Student: The target is a putative acetyltransferase: MDLLIKQTSMEDFRITENITREAFWNVYKPGCNEHLVLHNLRKSQSNIKELDLVAFYNDQIVGHIISTKAMVVDSQYKEYEVLCVGPLSVLPNFQKKGIGGRLLKESIEIARSLGFRGMILFGNPDYYHRFGFRNAKEFEITTKDFQNFEPFMALELFEKAFIDVRGRFIEDESFNVNEDELNEFEKQFPYKEKQITDTQLKM
The starting nanobody, numbered sequentially along its chain: QVQLVESGGGLVQVGGSLRLSCVVSGSSFSFSIVGWYRQAPGKRREMVADITGLGVTNYAGSVKGRFTISRDNAKKTSYLQMNNVKPEDTGVYYCRLISVKGYWGQGTQVTVSS

A model of the two together, with the target as the first chain:
Amino acid sequence: MDLLIKQTSMEDFRITENITREAFWNVYKPGCNEHLVLHNLRKSQSNIKELDLVAFYNDQIVGHIISTKAMVVDSQYKEYEVLCVGPLSVLPNFQKKGIGGRLLKESIEIARSLGFRGMILFGNPDYYHRFGFRNAKEFEITTKDFQNFEPFMALELFEKAFIDVRGRFIEDESFNVNEDELNEFEKQFPYKEKQITDTQLKM
Amino acid sequence: QVQLVESGGGLVQVGGSLRLSCVVSGSSFSFSIVGWYRQAPGKRREMVADITGLGVTNYAGSVKGRFTISRDNAKKTSYLQMNNVKPEDTGVYYCRLISVKGYWGQGTQVTVSS
């Protein structure tokens, strides 16, 4: 098995957008917007090139992960820099081969080596718990609307990294895209049927 | 680019009312947290209130019960209704998008006179 993880080069950006579109299509809603989120994150000041990674499997790009700058804002409005993880994408035909885990582990190690305190994401607890992610409520970290729920998870990159970091998690504005922008962006991609599926009921 | 423009400041008597407005352009306003801050002469800028895209509000203790923050997403506008104003409310009022980048308005002066 020949799996290689590398920093994404600019010539592969559209490939990674296609992979993201395929991986998220119809998963959380009819269609998806995560490929547009990815597109916009790369233009944001929150972009971190070292944390934009592709996975090659037998010389084919089959997976992608990006992590970007975010913050936790406490009750005194002090701001603490953290990372937002995502999107993390593996082409459907290559899923369940450990590729996503390798991307995540490499991202974690690079983030640690760059000196970041922690990573925060929305994801399936059954998957992310094995990588050390715990529910964000354990750190007194909430969404920007003061809420917690099962998919909202955080990872300390060093011991006690969150000991004094409490408050509202705020991710880059690129994670918020409107339907008109998405409809225009979709013109650059092949037609793909939107469907209602049972994976959408887990929301 | 993102711009925030405050308006509605001016002179108001103790116990009176004033409504501030903040018009935001160049952002996806509906998802942003909008905050109002103020700065009195010789003091640090302090938070007054904020409101999330879902309408969840948060207030500084000094203004709770007297000030009301609101937003109109269609107009990309936040309002700060200031009631029963006190001399301590005098200062320059700034609106802000509470975000990773952080965007500030130019400010509007509120002066409370007796």
All structures and binding effects here are computed rather than measured.

Mutating the binder with T52->I and K101->Y would impair predicted recognition of the target. True?

Tutor: True, predicted recognition is severely impaired. In CDR2, T52 hydrogen bonds to the target's D145, while K101 in CDR3 rests against the target's Q45. Isoleucine cannot make that side-chain bond, but the design has no reliable placement, and either mutation could be responsible. The starting design remains our reference, the best so far.

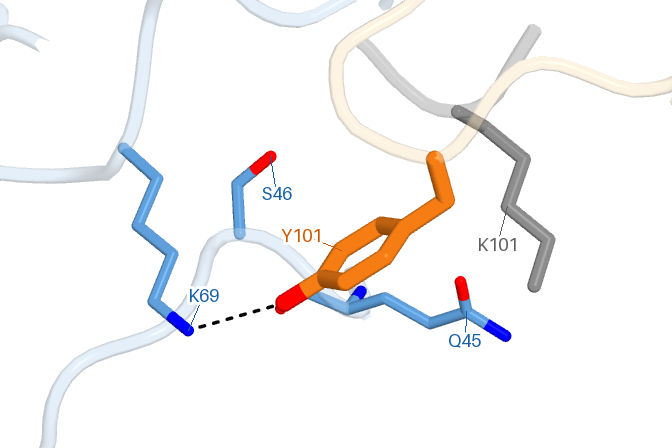
K101->Y near the target's Q45, S46 and K69, with the old side chain gray, the new one orange and target residues blue. Each close-up shows one of several predicted models, with close polar atoms joined by dashes; the text goes by what most predictions agree on, which may be fewer bonds.

Student: Quick question: do N58->S and I98->V make the nanobody bind better?

Tutor: No, it is predicted to bind worse. N58 in CDR2 hydrogen bonds to the target's Y77, and I98 in CDR3 leans on that same residue. Shortening both may loosen the hold there, though the new binding geometry is uncertain. Neither is kept.

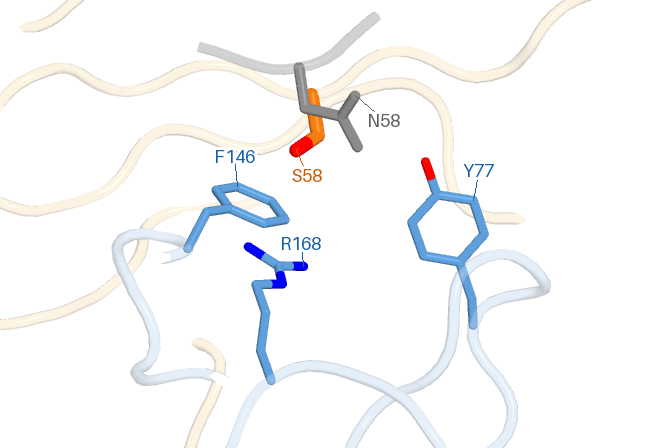
N58->S beside the target's Y77, F146 and R168.

Student: Would I98->V alone bind better or worse than the reference?

Tutor: Worse, in the prediction, again without a dependable placement. Valine is one carbon shorter and may not reach the target's Y77 as well. This mutation could account for the previous loss by itself. I98 stays.

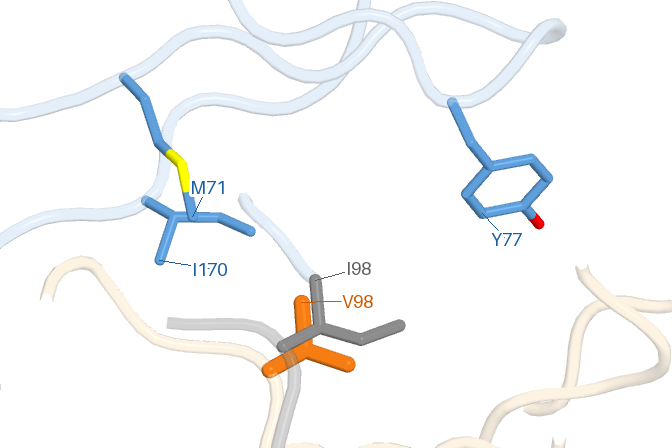
I98->V among the target's M71, Y77 and I170.

Student: Does F31->T weaken or strengthen binding?

Tutor: Neither; predicted binding is steady. This CDR1 position keeps its backbone hydrogen bond to the target's K144 and its contact with N176, and threonine adds a hydrogen bond to N176. That may offset losing the ring. The reference keeps F31.

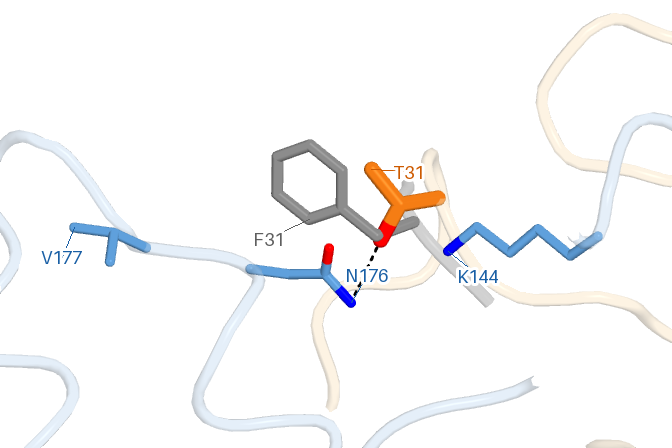
F31->T near the target's K144, N176 and V177.

Student: S99->G would impair recognition. True?

Tutor: Not true; predicted recognition improves. S99 in CDR3 only grazes the target's M71, I170 and E173, and glycine still grazes the first two. The binder actually loses F31's backbone bond to the target's K144 and I98's close contact with Y77, so contacts don't explain the gain. Perhaps glycine lets the loop settle more comfortably. This becomes the reference.

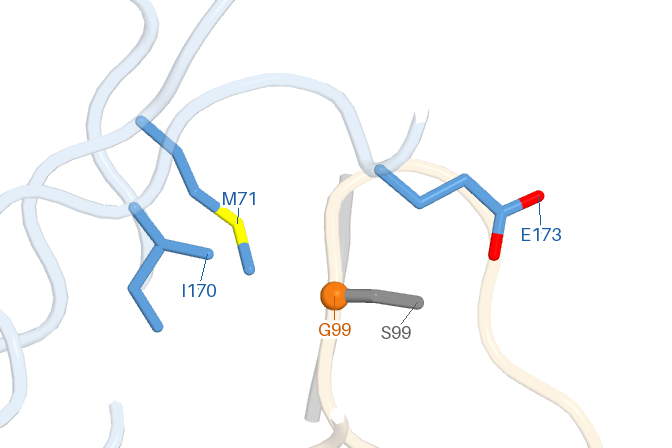
S99->G beside the target's M71, I170 and E173.

Student: Do T52->R and L54->K together improve binding?

Tutor: No, it is expected to be far worse. Both CDR2 residues lie against the target's D145. Positive charges might seem to suit an aspartate, but arginine replaces the small threonine that hydrogen bonds to it and may not fit. No trustworthy placement emerges, and this pair alone cannot assign blame. Both are dropped.

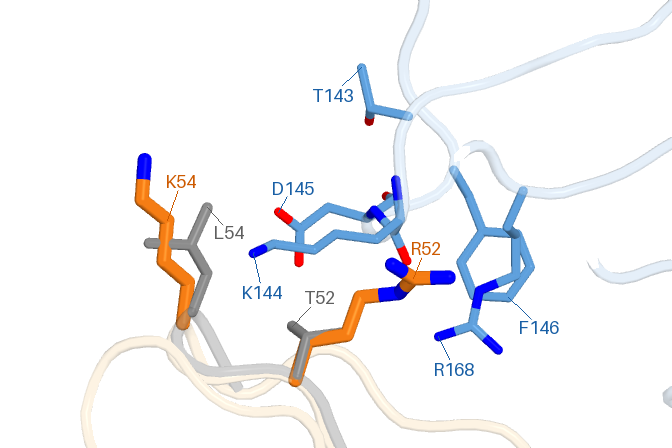
T52->R and L54->K laid onto the reference pose, near the target's T143, K144, D145, F146 and R168.

Student: Would the I98->W variant bind better or worse than the reference?

Tutor: Much worse, by prediction. In this reference, I98 only brushes the target's M71, Y77 and I170. Tryptophan presses against V73, Y77, R168 and I170, and the binder gains hydrogen bonds from S32 to the target's E173 and from N58, through backbone, to Y77. However, the binder's I33 loses the target's I170, and V56 loses D145. The bulky ring may displace its neighbors, so I98 stays.

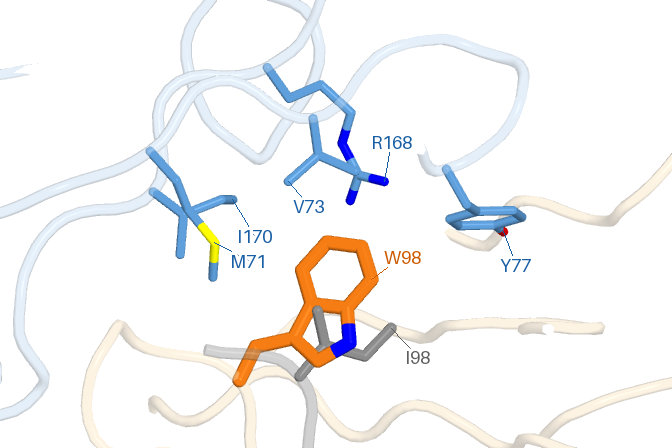
I98->W among the target's M71, V73, Y77, R168 and I170.

Student: Do S32->F and L54->K weaken or strengthen binding?

Tutor: They greatly strengthen predicted binding. S32 in CDR1 has no stable contact, whereas phenylalanine lies against the target's E173. K54 keeps leucine's contact with the target's D145 and adds a salt bridge. The binder's F31 also regains its backbone bond to K144 and reaches D172 and E173 on the target. The credit cannot be divided, but lysine's presence here points to T52->R as the likelier cause of the earlier loss. Both mutations enter the reference.

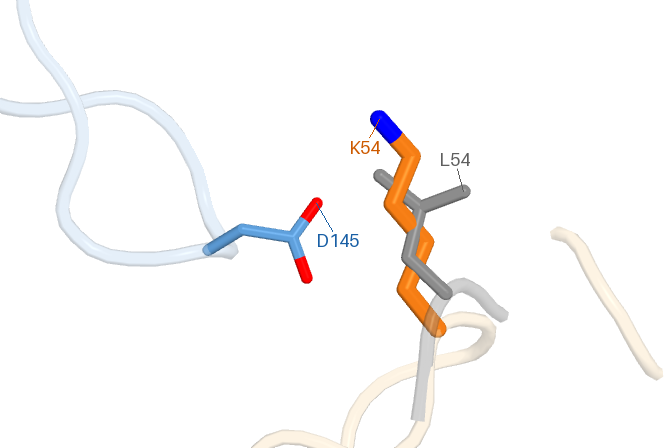
L54->K next to the target's D145.

Student: I98->A with Y103->D would impair recognition. True?

Tutor: True, predicted recognition drops sharply, and the binder's placement becomes unclear. I98 sits against the target's Y77 in this reference, and alanine probably falls short of it. Y103 in CDR3 skims the target's E173, which could repel an aspartate. Either might hurt, and neither is kept.

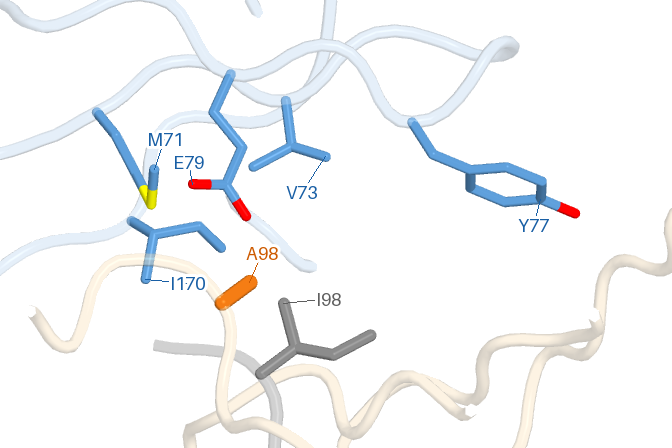
I98->A near the target's M71, V73, Y77, E79 and I170.

Student: Quick question: does V56->I make it bind better?

Tutor: No, predicted binding stays about the same. Either side chain at this CDR2 position touches the target's D145 and F146, so the extra carbon seems tolerated without adding much. The reference is unchanged.

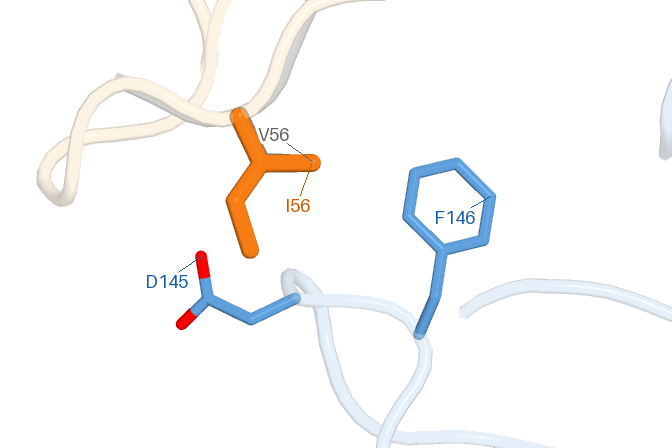
V56->I against the target's D145 and F146.

Student: Would V100->T bind better or worse than the reference?

Tutor: Far worse, as modelled. V100 in CDR3 nestles against the target's A70, E171 and D172, while threonine retains only A70. The two have similar shapes, so the likely problem is a hydroxyl where a methyl group fits better. V100 stays.

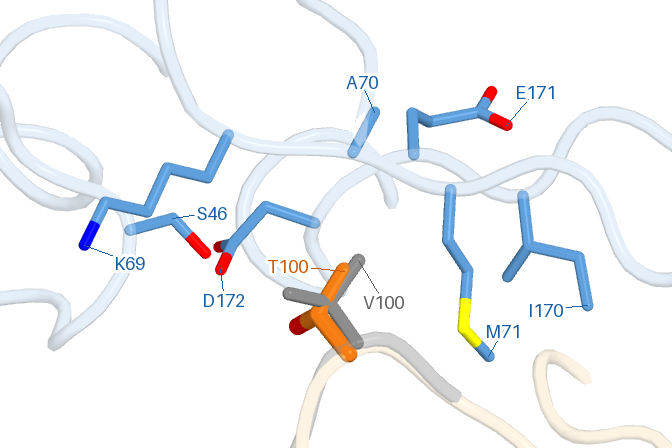
V100->T amid the target's S46, K69, A70, M71, I170, E171 and D172.

Student: Do F31->L and I33->T weaken or strengthen binding?

Tutor: They weaken it greatly in the prediction, leaving no credible placement. Besides its backbone bond to the target's K144, F31 covers D172, E173 and N176. I33, also in CDR1, touches the target's K144 and I170. Position 31 tolerates threonine in an earlier design, which casts suspicion on making I33 smaller and polar, but F31 has more partners now. Neither is adopted.

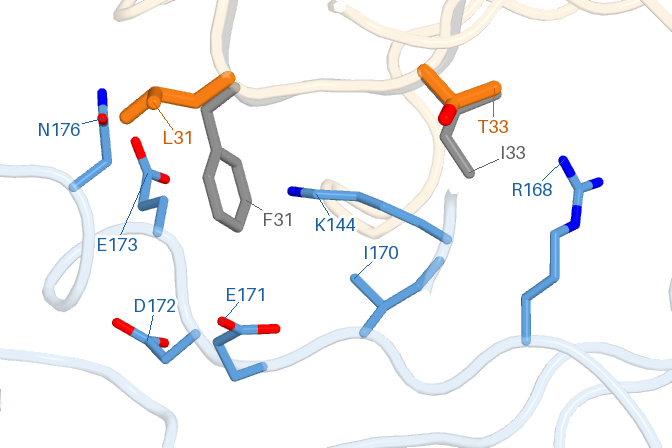
F31->L and I33->T laid onto the reference pose, near the target's K144, R168, I170, E171, D172, E173 and N176.

Student: G99->A would impair recognition. True?

Tutor: True, predicted recognition is badly impaired. Alanine, like glycine, makes only glancing contact with the target's M71 and I170. Elsewhere, the binder's F31 and V100 lose the target's D172, and I33 loses I170. Since glycine also outperforms serine, the loop may need its flexibility or its lack of a side chain. G99 stays.

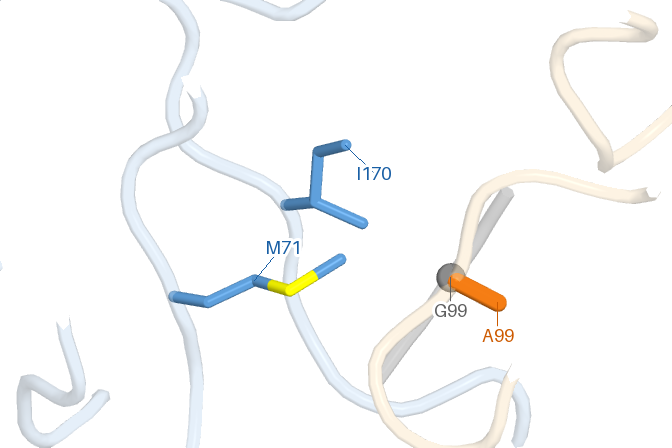
G99->A beside the target's M71 and I170.

Student: Does R96->Q make the nanobody bind better?

Tutor: No, it is predicted to bind much worse, with no settled geometry. R96 in CDR3 forms a salt bridge with the target's E79. Glutamine is shorter and neutral, so losing that pairing is the likely cause. R96 stays.

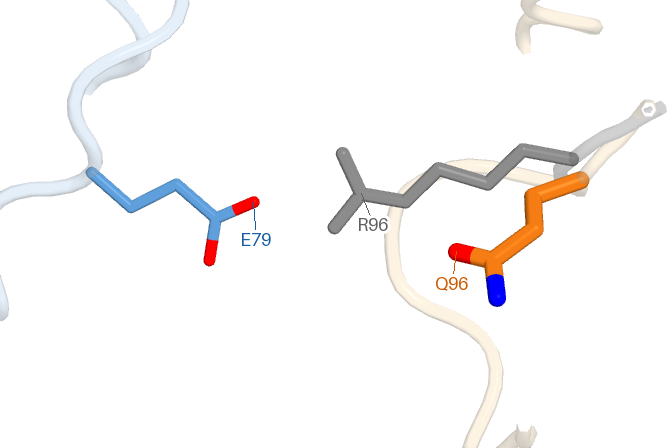
R96->Q laid onto the reference pose, near the target's E79.

Student: Would V56->I with N58->I bind better or worse than the reference?

Tutor: Better, according to the prediction. I56 keeps valine's contacts with the target's D145 and F146. Position 58 trades its hydrogen bond to the target's Y77 for nonpolar contact with F146, and the binder's I33 shifts from the target's I170 to R168. Because V56->I alone changes little, N58->I probably drives the gain, possibly with I56's help in covering the aromatic ring. Both join the reference.

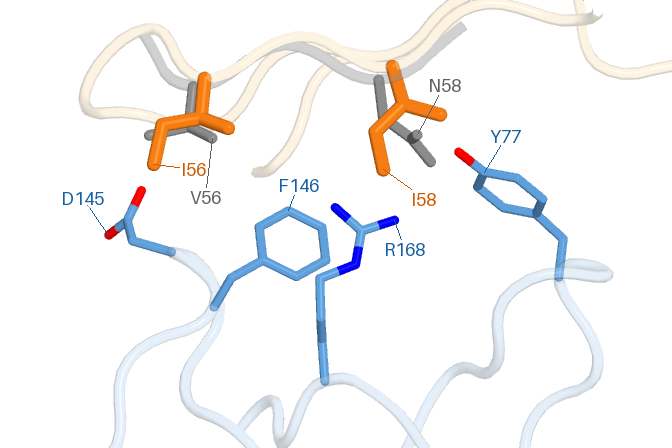
V56->I and N58->I near the target's Y77, D145, F146 and R168.

Student: Do I98->T and G99->A weaken or strengthen binding?

Tutor: They weaken predicted binding considerably. Position 98 leaves the target's Y77 for I170, while alanine at 99 grazes M71, I170 and now E173. G99->A is already damaging alone, so threonine's share is unclear. Both are discarded.

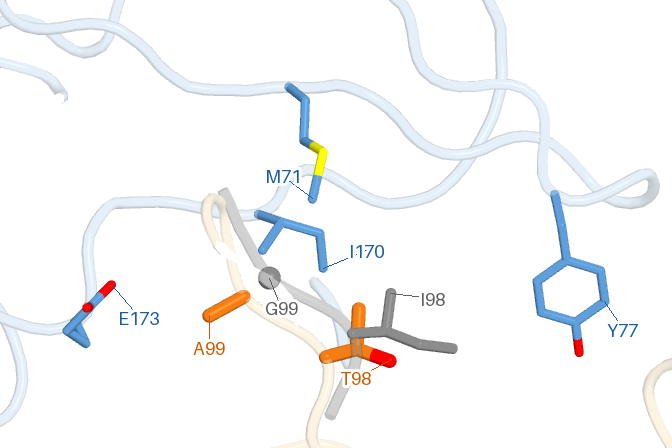
I98->T and G99->A near the target's M71, Y77, I170 and E173.

Student: Which design is best overall?

Tutor: The one carrying S32->F, L54->K, V56->I, N58->I and S99->G. It has a confidently modelled interface and is predicted to bind far better than the start.

Its sequence is: QVQLVESGGGLVQVGGSLRLSCVVSGSSFSFFIVGWYRQAPGKRREMVADITGKGITIYAGSVKGRFTISRDNAKKTSYLQMNNVKPEDTGVYYCRLIGVKGYWGQGTQVTVSS

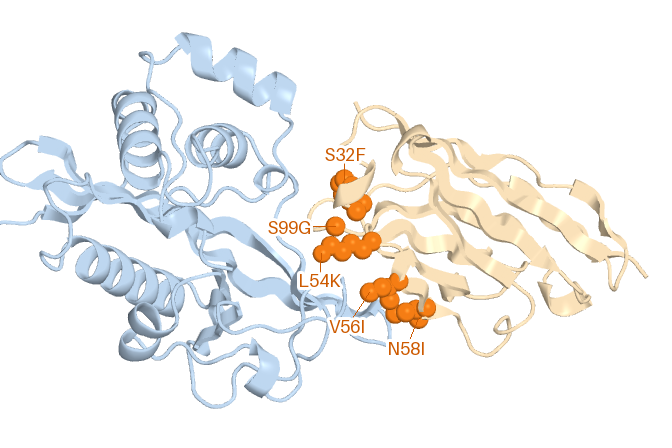
The final complex, with the target pale blue, the binder pale orange and side chains that differ from the start as orange spheres.

Student: What does this target want from a binder?

Tutor: The predictions favor nonpolar contact supported by a few polar anchors. In CDR3, that means arginine at 96 for the target's E79, isoleucine at 98 against Y77, glycine at 99, and valine at 100 against A70, E171 and D172.

In CDR2, they favor a small hydrogen-bonding threonine at 52 for the target's D145, with isoleucine at 58 and isoleucine or valine at 56 over F146. The binder's D50, never varied, bonds to the target's Y77 and pairs with R168. Lysine at 54 is favored together with phenylalanine at 32, although its salt bridge to D145 is absent from the final model.

In CDR1, F31 and F32 cover the region around the target's E173, while I33 lies against K144 and R168.

The predictions argue against neutralizing 96, shrinking or enlarging 98, adding a side chain at 99, or making 100 polar. Replacing T52 or I33 also looks risky, though that evidence comes only from paired mutations.